# An Antibody on Two Helices and a Strand: Swapping Side Chains One Variant at a Time

Consider the chemical problem first. The site on this target is a greasy surface built from helices and a strand, with charged side chains scattered around it. A binder has to bury oily and aromatic groups in the middle, answer the charges outside, and do both in a single pose. The target is the Stress-response A/B barrel domain-containing protein, and the binder is an antibody Fv, a heavy and a light variable domain.

Everything here, structures and binding effects alike, is computed rather than measured, and only experiments could confirm it.

Target sequence: MNIYTIYAELAEGVKDKEFVEKITEYFNTLPQLHAFRITRMKLGFRSADLGEWRIDMEFKTMQDLDDAMDRVLYAKDTMQAHIGFAKLVDADSLDHFLYRDWPDEV

Starting antibody: VH: QVQLVQSGAEMKKPGASVKVSCKASGYDFTDHDIHWVRQAPGQGLEWMGWIDPDNGNTNYAQKFQDWVTMTRDTSINTAYMELRLRSDDTAVYYCARALYLFNHESLGDWGQGTLVTVSS VL: DIQMTQSPSFLSASVGDRVTITCRASQGRSNFLAWYQQKPGKAPKLLIYALFFLQRGVPSRFGGSGSGTEFTLTISSLQPEDFATYYCQQSRKRLLTFGPGTKVEIK

This is the structural model for those sequences.
């Protein structure tokens, strides 16, 4: 599994419900998306300075991830849904990570 | 196939203006910002600004704020950059189509460039 | 107010070499960087967007990485067509800043 993880803060004045609705609309435009999880930081013991919101997007293959990103760039429905949630995020707070399962497949 | 086709080279004097056109095809013209980037001979890339073709809104780099005007005509899918020229404005001027991902823009498709030469 | 630097400014290499180009932002938390290739007399070509995603048609020998204020472009096995100038570019609040470029030439 390939897990694309975003940490973010919401933009000033944005309500939790509005953000969750908009990012869910985005997820629904991605046939390549295997699963997702939305969580909020409860307590941080490290000085990583990560955003409170954590979004995990799971893709079975790297090709699925590449195809999803291609939809964000070129498919009108996905592109507009992406803009819809992304404008609700404080852009300066964004951190992105790509994780892979342990152990690595041979 | 996305294409951006620019108008031909220009020879101008300081104090004149130049208007470079950028005709877009192969996509919905109003869905993507158009950026303008210049490159003086032997130099790097310098960002000038963008126009949103959907509503005509612009944002210019501070250096160009009083010198450049960006416009578009959605009936012919064409963006324009007009610059009031100074002697140091000799450069190749590019238009480029923005690709948007996670509040980040990258310039995925570029015009062929328009050489503007300013000589006295 | 973000300034970009690139190192090296100039690189001489042989076909088959592994090449690494570094881009550094003066400040910020931006993890979003694009890389461009430009050959003489041609428009720049987007190679990598949003740090590590390859643009359509870009060979897999190109890779992007980095975090914080330091980012790298790697060419795993340099080919004859890869001799060009490479620019990084940061986007913040839809304002773009290019690095000064790194020229890669044949040794």
């Amino acid at each position: 599994m390939n897990i694309y993880t975003i940490y973010a803060e919401l933009a000033e004045g944005v309500k939790d419900k509005e953000f969750v609705e908009k990012i869910t609309e985005y997820f629904n435009t991605l046939p390549q998306l295997h699963a997702f999880r939305i969580t909020r930081m409860k307590l941080g013991f490290r000085s990583a300075d990560l955003g409170e919101w954590r979004i995990d997007m799971e893709f079975k293959t790297m090709q699925d991830l590449d195809d999803a990103m291609d939809r964000v760039l070129y498919a009108k429905d996905t592109m507009q849904a992406h803009i819809g949630f992304a404008k609700l995020v404080d852009a300066d707070s964004l951190d992105h990570f790509l994780y892979r399962d342990w152990p690595d497949e041979v | 196939q996305v294409q951006l086709v620019q108008s031909g080279a220009e020879m101008k004097k300081p104090g004149a203006s130049v208007k470079v056109s950028c005709k877009a095809s192969g996509y919905d013209f109003t869905d993507h910002d158009i950026h303008w980037v210049r490159q003086a001979p032997g130099q790097g890339l310098e960002w000038m600004g963008w126009i949103d073709p959907d509503n005509g809104n612009t944002n210019y780099a501070q250096k160009f704020q009083d010198w450049v005007t960006m416009t578009r005509d959605t009936s012919i899918n064409t963006a324009y950059m007009e610059l009031r020229l100074r002697s140091d404005d000799t450069a190749v001027y590019y238009c480029a189509r923005a690709l948007y991902l996670f509040n980040h823009e990258s310039l995925g498709d570029w015009g062929q460039g328009t050489l503007v030469t300013v000589s006295s | 107010d973000i300034q970009m630097t690139q190192s090296p400014s100039f690189l001489s290499a042989s076909v088959g070499d592994r090449v690494t180009i570094t881009c550094r932002a003066s400040q910020g938390r931006s993890n979003f960087l694009a890389w461009y290739q430009q050959k003489p007399g041609k428009a720049p070509k987007l190679l990598i967007y949003a740090l590590f995603f390859l643009q359509r048609g870009v060979p897999s020998r190109f890779g992007g990485s980095g975090s914080g204020t330091e980012f790298t472009l790697t060419i795993s096995s340099l080919q004859p067509e890869d001799f060009a100038t490479y620019y990084c570019q940061q986007s913040r609040k839809r304002l773009l800043t290019f690095g000064p470029g790194t020229k890669v030439e044949i040794k």

Residues are numbered sequentially along each chain. On the target, L65, M69, V72, L73, H82, I83 and A86 lie on helices, next to strand residues Y4, I6, H96 and L98. K76 brings positive charge; D49, D70, D92 and D95 bring negative charge. In the starting model, the third heavy loop (CDR-H3) lies over the greasy middle, heavy D28 and D31 face K76, and the light chain covers the strand side with aromatics and arginines.

## The Tip of CDR-H3 and the Light-Chain Rim

Our first variant pairs heavy F102->L, in CDR-H3, with light R29->S, in CDR-L1. It is a poorer predicted binder than the start, which remains the running best. Heavy F102 packs against the target's Y4, I6, M69, H82 and H96; L102 keeps H82 and H96, adds F85, and retains the backbone hydrogen bond to H82. Light R29 forms salt bridges with D49 and D95, while S29 has no steady contact. The lost positive charge probably hurts, but the pair can't be divided here.

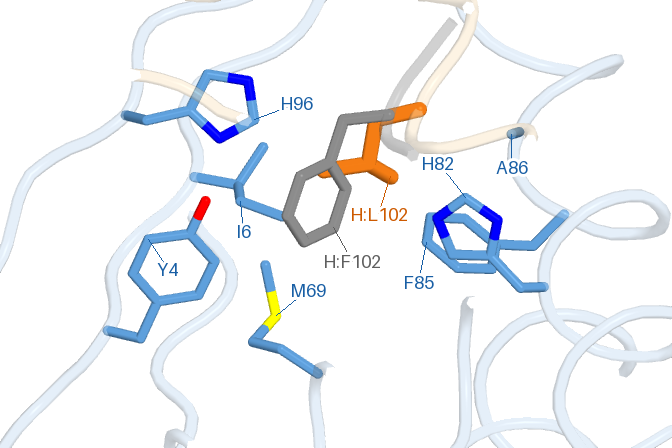
Close-up of heavy F102->L, old side chain in gray and new one in orange, with target residues Y4, I6, M69, H82, F85, A86 and H96 in blue. Each close-up shows one of several predicted models, with close polar atoms joined by dashes; only those that persist from model to model count as bonds in the text.

Next come heavy L99->W, also in CDR-H3, and light F52->Y, in CDR-L2. Computed binding goes down, and neither swap is kept. L99 packs on the target's L73 and Y74; W99 holds only L73. Light residue 52 stays on L98 either way. The whole pose shifts, and heavy D28 and D31 both lose their salt bridges with K76. Perhaps the bulkier tryptophan forces that shift, though the tyrosine can't be ruled out.

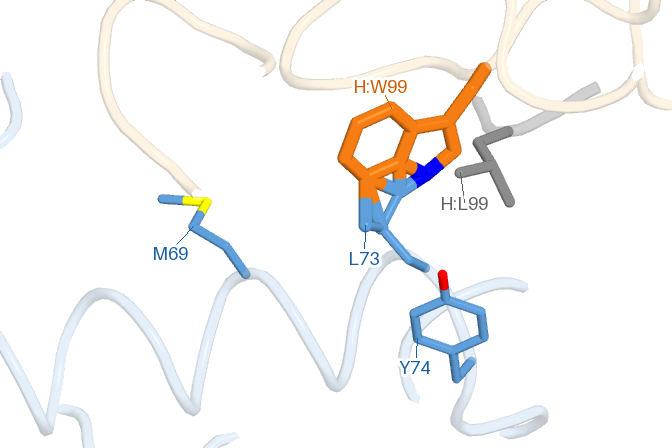
Close-up of heavy L99->W, with target residues M69, L73 and Y74.

Heavy N103->W, near the end of the CDR-H3 tip, now joins light R56->L in CDR-L2. This variant is a far poorer predicted binder, so the start stays in place. The N103 side chain hydrogen-bonds to the backbone of the target's A86 and packs on A86 and A91. W103 gives that up and packs on M69, V72 and H82. Light R56 has a salt bridge with D70, which L56 can't make, though it still packs on Y74. Two polar links vanish together, a plausible reason for the drop.

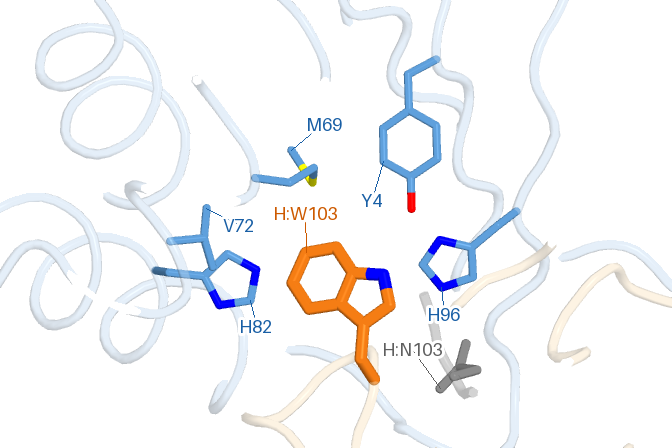
Close-up of heavy N103->W, the old binder laid onto the new pose, with target residues Y4, M69, V72, H82 and H96.

## CDR-L2 and the A86 Corner

Staying with the light chain, we take R29->I in CDR-L1 together with F53->Y in CDR-L2. Predicted binding falls a long way, and the running best is unchanged. R29 is the partner of the target's D49 and D95; F53 packs on Y4, L65 and M69. For the new side chains, the model finds no placement it can trust. Isoleucine has no charge to offer two aspartates, which may be part of the story, but the tyrosine's share is unknown.

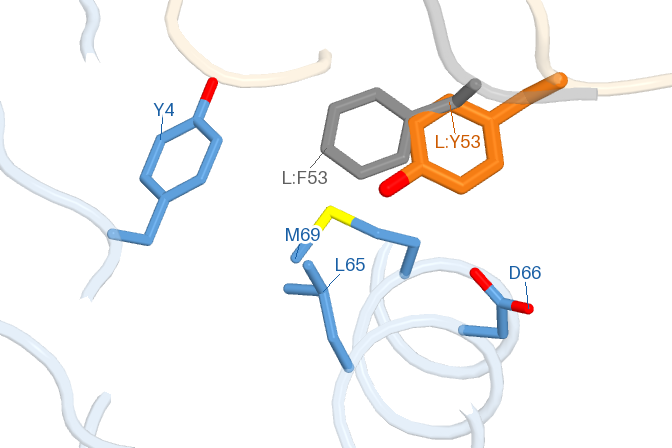
Close-up of light F53->Y, with target residues Y4, L65, D66 and M69.

On the heavy chain, H32->Y in CDR-H1 is combined with N103->L in CDR-H3. The result is a much poorer predicted binder, and both swaps are dropped. H32 only grazes the target's L73 and M79, whereas N103 holds the backbone of A86 and packs on A86 and A91. The variant's pose is too uncertain to read new contacts from. Leucine can't form the side-chain hydrogen bond that asparagine makes, so that loss is one likely cost.

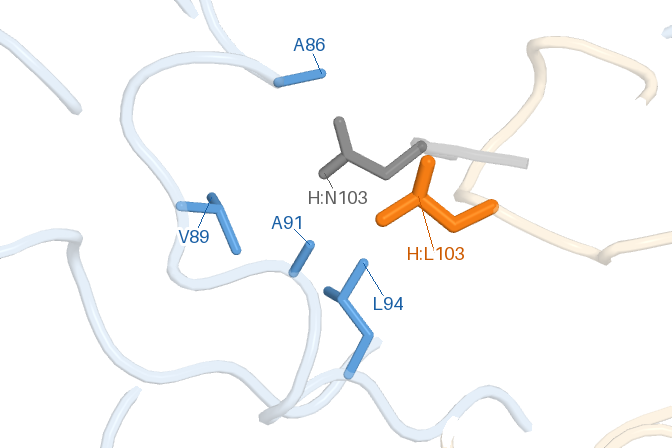
Close-up of heavy N103->L, with target residues A86, V89, A91 and L94.

Two CDR-L2 positions change in the next variant, light F53->S and light R56->N. Computed binding drops sharply, and we go on from the same start. F53 packs on the target's Y4, L65 and M69; R56 pairs with D70 and packs on Y74. Again the new pose isn't reliable enough to describe. A small polar serine should cover a greasy patch poorly, and asparagine carries no charge to pair with D70, but nothing here separates the two.

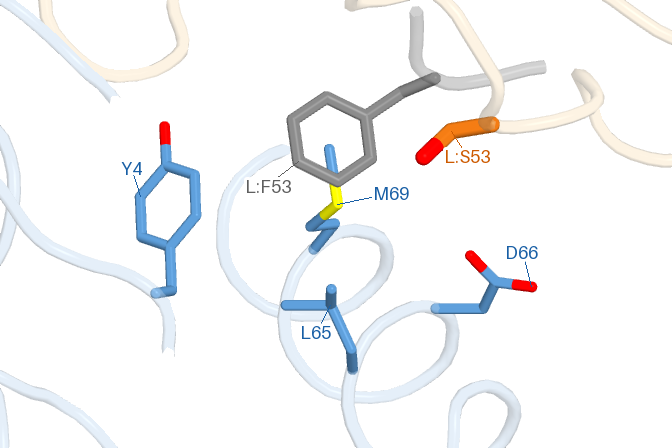
Close-up of light F53->S, with target residues Y4, L65, D66 and M69.

The following variant carries heavy N57->E, in CDR-H2, and light Q55->H, in CDR-L2. It is a better predicted binder, and both swaps enter the running best. Residue 57 has no steady target contact before or after. Light Q55 hydrogen-bonds to the target's Y74; H55 keeps that bond and packs on the ring as well. An aromatic side chain suits a tyrosine neighbor, which may help, though the heavy swap isn't tested apart. Some contacts move the other way: heavy Y100 and N103 no longer pack on A86.

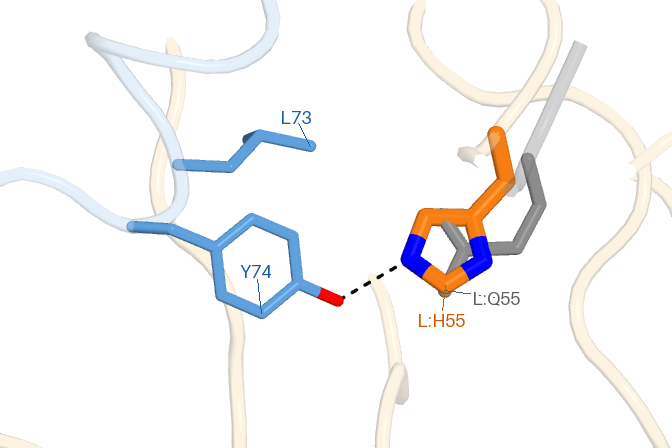
Close-up of light Q55->H, with target residues L73 and Y74.

## The K76 End and CDR-H1

At the charged end, heavy D31->E in CDR-H1 is paired with heavy R97->K at the base of CDR-H3. This is a far poorer predicted binder, and the running best stands. D31 makes a salt bridge with the target's K76 and packs on M79. E31 keeps the salt bridge and packs on K76, but not on M79. Residue 97 just grazes Y74 in both versions. The charges are all preserved, and these contacts don't explain so large a fall.

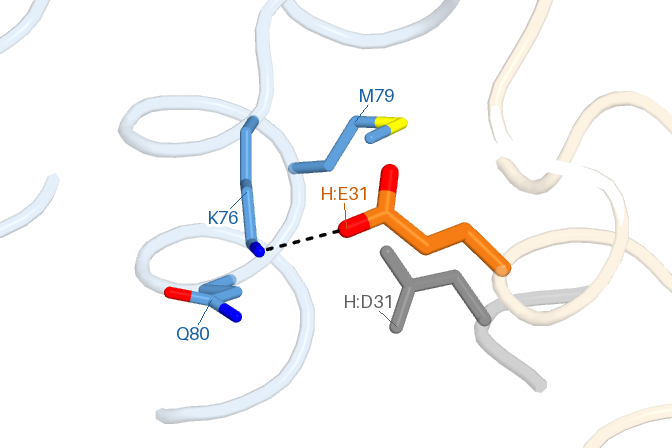
Close-up of heavy D31->E, with target residues K76, M79 and Q80.

Heavy H32->Y returns, this time beside heavy L101->F in CDR-H3. Computed binding goes up, and both swaps are carried forward. H32 grazes the target's L73 and M79; the Y32 side chain hydrogen-bonds to the backbone of L73 and packs on M79. L101 packs on H82 in the running best, while F101 reaches Y4, M69 and V72. A larger aromatic plausibly fills more of this greasy surface. Heavy F102 loses its backbone hydrogen bond to H82, and the gain belongs to the pair.

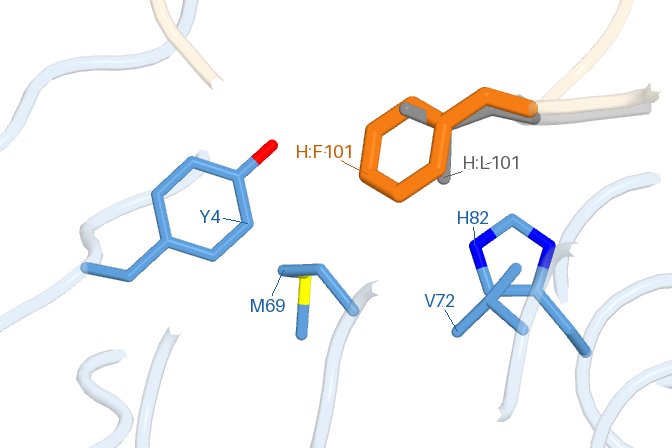
Close-up of heavy L101->F, with target residues Y4, M69, V72 and H82.

## CDR-H3 and Its Light-Chain Neighbor

Heavy D109->Y, at the far end of CDR-H3, is now joined with light F32->A in CDR-L1. The variant is a much poorer predicted binder, and neither change is retained. Residue 109 grazes the target's Y74 before and after. Light F32 packs on L94 and H96; A32 has no steady contact, probably because it is too small. On the heavy side, D28 and D31 lose K76, and Y32 loses its bond to L73. Which swap sets this off is unresolved.

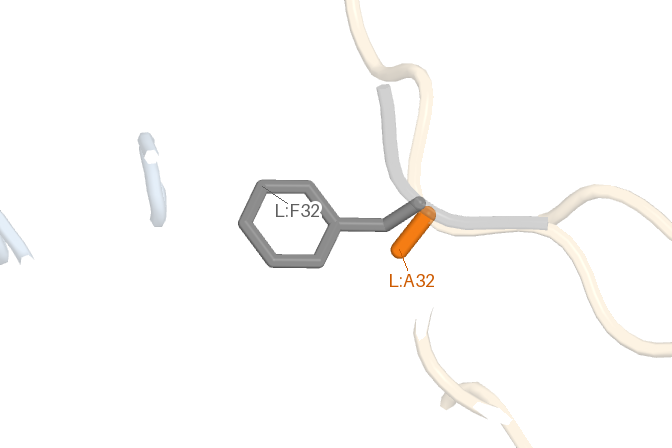
Close-up of light F32->A, the old binder laid onto the new pose; no target residue is close enough to be drawn.

A single swap follows: heavy H104->R, next to N103 in CDR-H3. Predicted binding collapses, and H104 stays. The histidine has no steady contact with the target, and the arginine has no position the model is sure of. The contacts leave this result unexplained. All we can say is that a residue without a clear contact of its own can still matter to the prediction.

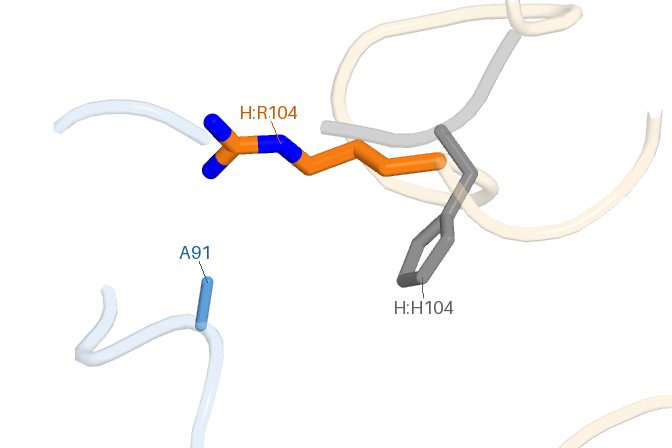
Close-up of heavy H104->R, with target residue A91.

Heavy F101->Y, alone, adds one hydroxyl to a ring in the middle of CDR-H3. It makes a far poorer predicted binder, so F101 remains. The phenylalanine packs on the target's Y4, M69 and V72; Y101 sits against I83 and A86 instead, and heavy Y100 moves onto V72. As the pose shifts, D28 and D31 lose their salt bridges with K76, and Y32 loses its hydrogen bond to L73. A likely reason is that the polar hydroxyl is unwelcome in so oily a place.

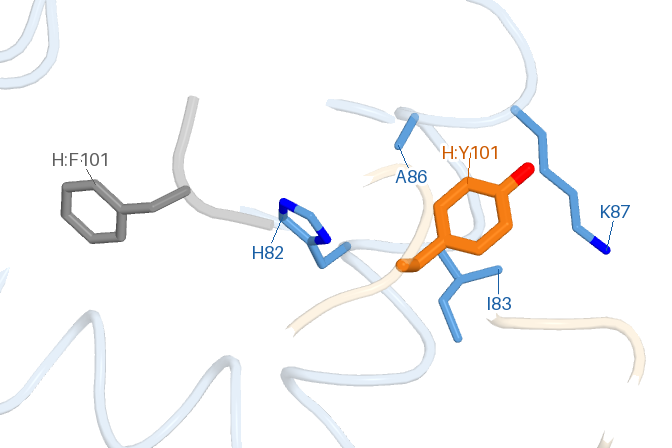
Close-up of heavy F101->Y, the old binder laid onto the new pose, with target residues H82, I83, A86 and K87.

## The Light Framework Beside M69

Light Y49 is a framework residue that reaches the interface, and Y49->F removes its hydroxyl. Computed binding is about level with the running best, which is left as it was. The Y49 side chain hydrogen-bonds to the backbone of the target's M69 and packs on L73. F49 loses the bond but packs on both M69 and L73. The added greasy contact may roughly offset the polar loss.

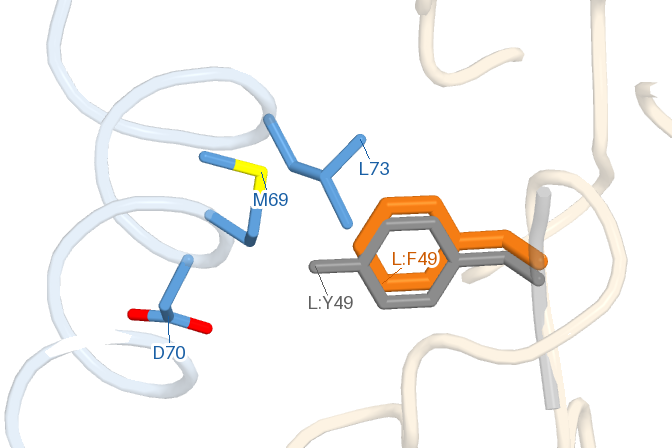
Close-up of light Y49->F, with target residues M69, D70 and L73.

The same Y49->F swap now comes with light A50->T, its neighbor in CDR-L2. This variant is a poorer predicted binder, and neither swap is adopted. F49 packs on the target's L73, and residue 50 grazes H96 whether alanine or threonine. Light F52 lets go of F97, while light R92 gains a salt bridge with D92. Since Y49->F alone changes little against the same running best, suspicion falls on threonine, perhaps through its extra bulk or polarity. The contacts don't settle it.

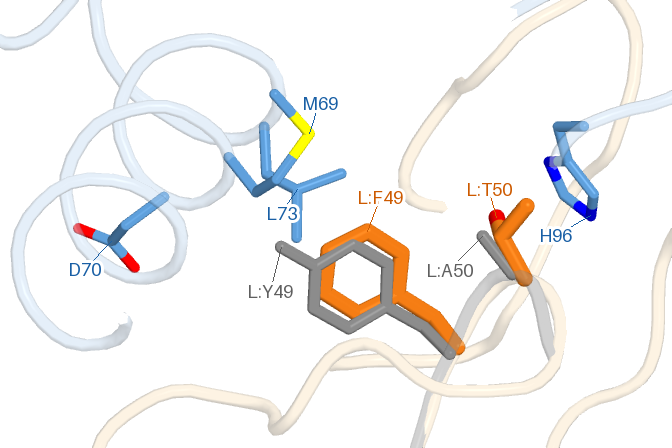
Close-up of light Y49->F and light A50->T, with target residues M69, D70, L73 and H96.

## The Center of CDR-H3

Heavy F102->L comes back, now alone and with light R29 intact. It is a better predicted binder, and L102 joins the running best. F102 packs on the target's I6, H82, F85, A86 and L94. L102 keeps the first three and regains the backbone hydrogen bond to H82, while heavy Y100 settles onto H82, I83 and A86. The smaller side chain may leave room for Y100. The same swap was in our first variant, but its partner and surroundings were different there.

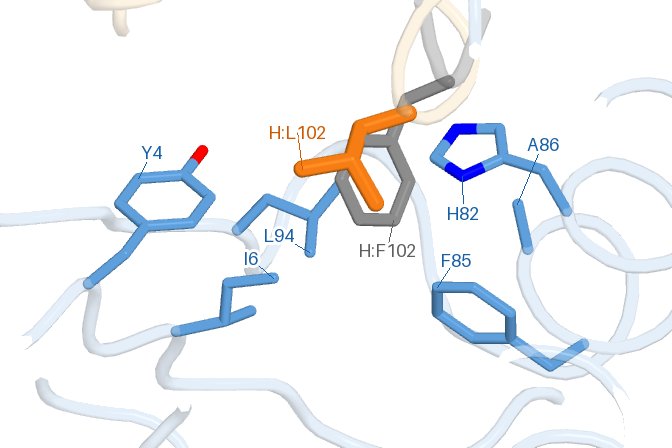
Close-up of heavy F102->L, with target residues Y4, I6, H82, F85, A86 and L94.

With L102 in place, heavy F101->Y is tried again. Once more it is a far poorer predicted binder, and F101 stays. F101 now packs on the target's Y4, M69, V72, L73 and H82; Y101 turns up against I83, A86 and K87. Heavy Y100 moves to M69 and V72, and the K76 salt bridges are lost again. The repeat supports the same inference: the added polar group doesn't suit the oily center.

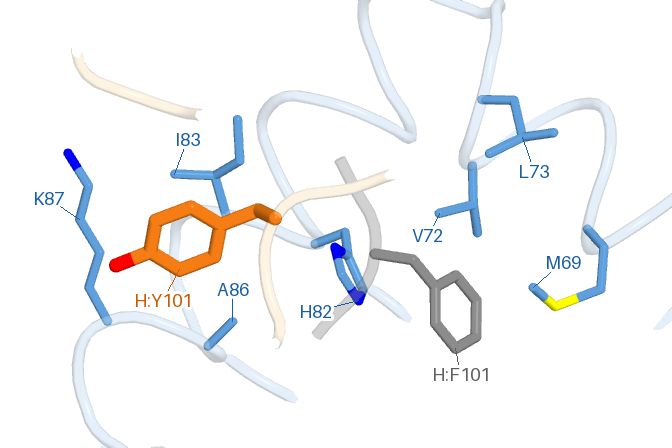
Close-up of heavy F101->Y, with target residues M69, V72, L73, H82, I83, A86 and K87.

Position 101 changes the other way in heavy F101->L, accompanied by light Y49->F. Predicted binding falls steeply, and both are set aside. L101 merely grazes the target's M69, V72 and H82, while F49 packs on M69 and L73. Heavy D31 loses K76, Y32 loses the backbone of L73, and L99 loses Y74. Leucine is probably too small to replace the ring. Y49->F made little difference alone, which points toward position 101, though that was before L102 arrived.

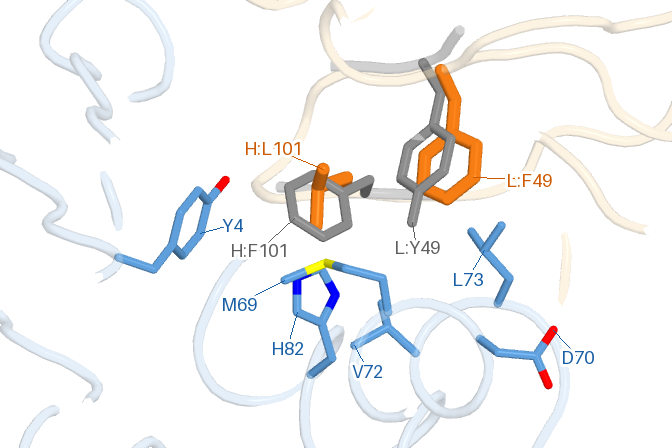
Close-up of heavy F101->L and light Y49->F, with target residues Y4, M69, D70, V72, L73 and H82.

Finally, heavy Y100->D in CDR-H3 is combined with light R29->I in CDR-L1. The variant is a far poorer predicted binder, and the running best holds. Y100 packs on the target's H82, I83 and A86; R29 forms salt bridges with D49 and D95 and hydrogen-bonds to the backbone of D49, D92 and S93. The new side chains can't be placed with confidence. A charged aspartate is a poor match for a largely greasy patch, and isoleucine can't pair with acids, so either swap could be costly.

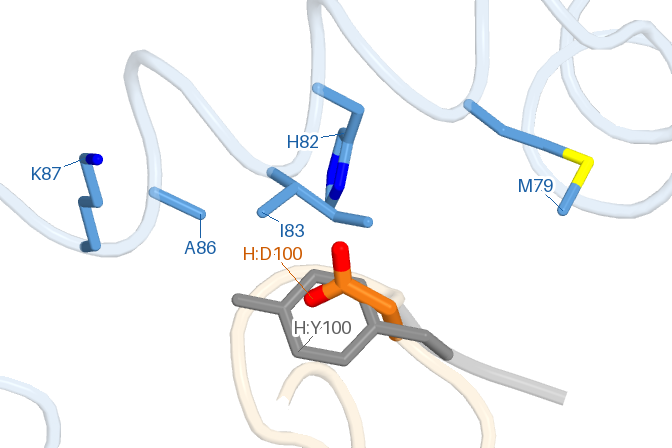
Close-up of heavy Y100->D, with target residues M79, H82, I83, A86 and K87.

The overall best is therefore the antibody with heavy H32->Y, N57->E, L101->F and F102->L, and light Q55->H. It is a far better predicted binder than the start.

Final antibody: VH: QVQLVQSGAEMKKPGASVKVSCKASGYDFTDYDIHWVRQAPGQGLEWMGWIDPDNGETNYAQKFQDWVTMTRDTSINTAYMELRLRSDDTAVYYCARALYFLNHESLGDWGQGTLVTVSS VL: DIQMTQSPSFLSASVGDRVTITCRASQGRSNFLAWYQQKPGKAPKLLIYALFFLHRGVPSRFGGSGSGTEFTLTISSLQPEDFATYYCQQSRKRLLTFGPGTKVEIK

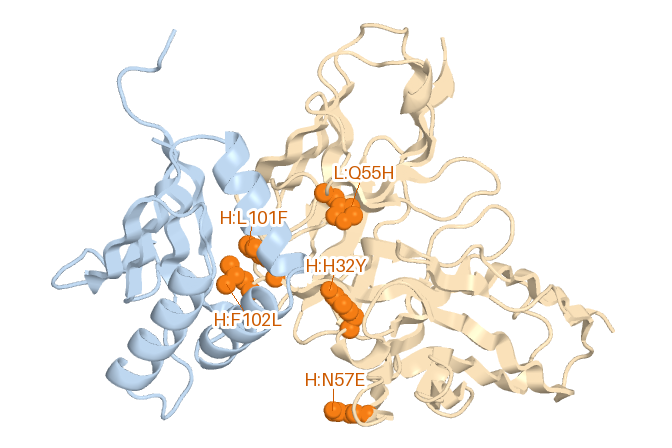
The whole final complex, target in pale blue and binder in pale orange, with the side chains that differ from the start as orange spheres.

## What This Target Wants From a Binder

The predictions favor a greasy, well-fitted center. Heavy position 101 carries the clearest lesson: phenylalanine over Y4, M69, V72, L73 and H82. Tyrosine fails there twice on its own, and leucine does badly in company with a light-chain swap. Beside it, leucine at heavy 102 is favored once F101 is present and light R29 is kept. Heavy Y100 covers H82, I83 and A86, and aspartate there looks unwise, though it was tested only in a pair.

Around the center, the predictions favor specific polar partners. Heavy N103 reaches the backbone of A86; both greasy replacements, tryptophan and leucine, come with large predicted losses, always alongside another swap. Light R29 answers D49 and D95, and every variant without that arginine is a poorer predicted binder, again never in isolation. Light R56 does the same for D70, with the same doubt. Heavy D28 and D31 face K76, and the one test of glutamate at 31 suggests that keeping the charge isn't enough.

On the light chain, aromatic F32, F52 and F53 cover the strand side and M69, and no replacement tried there accompanies a gain. Histidine at light 55 and tyrosine at heavy 32 both appear in improved pairs, so they are promising rather than proven. Light Y49 tolerates phenylalanine.

What to avoid, then, is a hydroxyl at heavy 101, lost charge opposite the target's aspartates, and arginine at heavy 104, even though the contacts don't say why.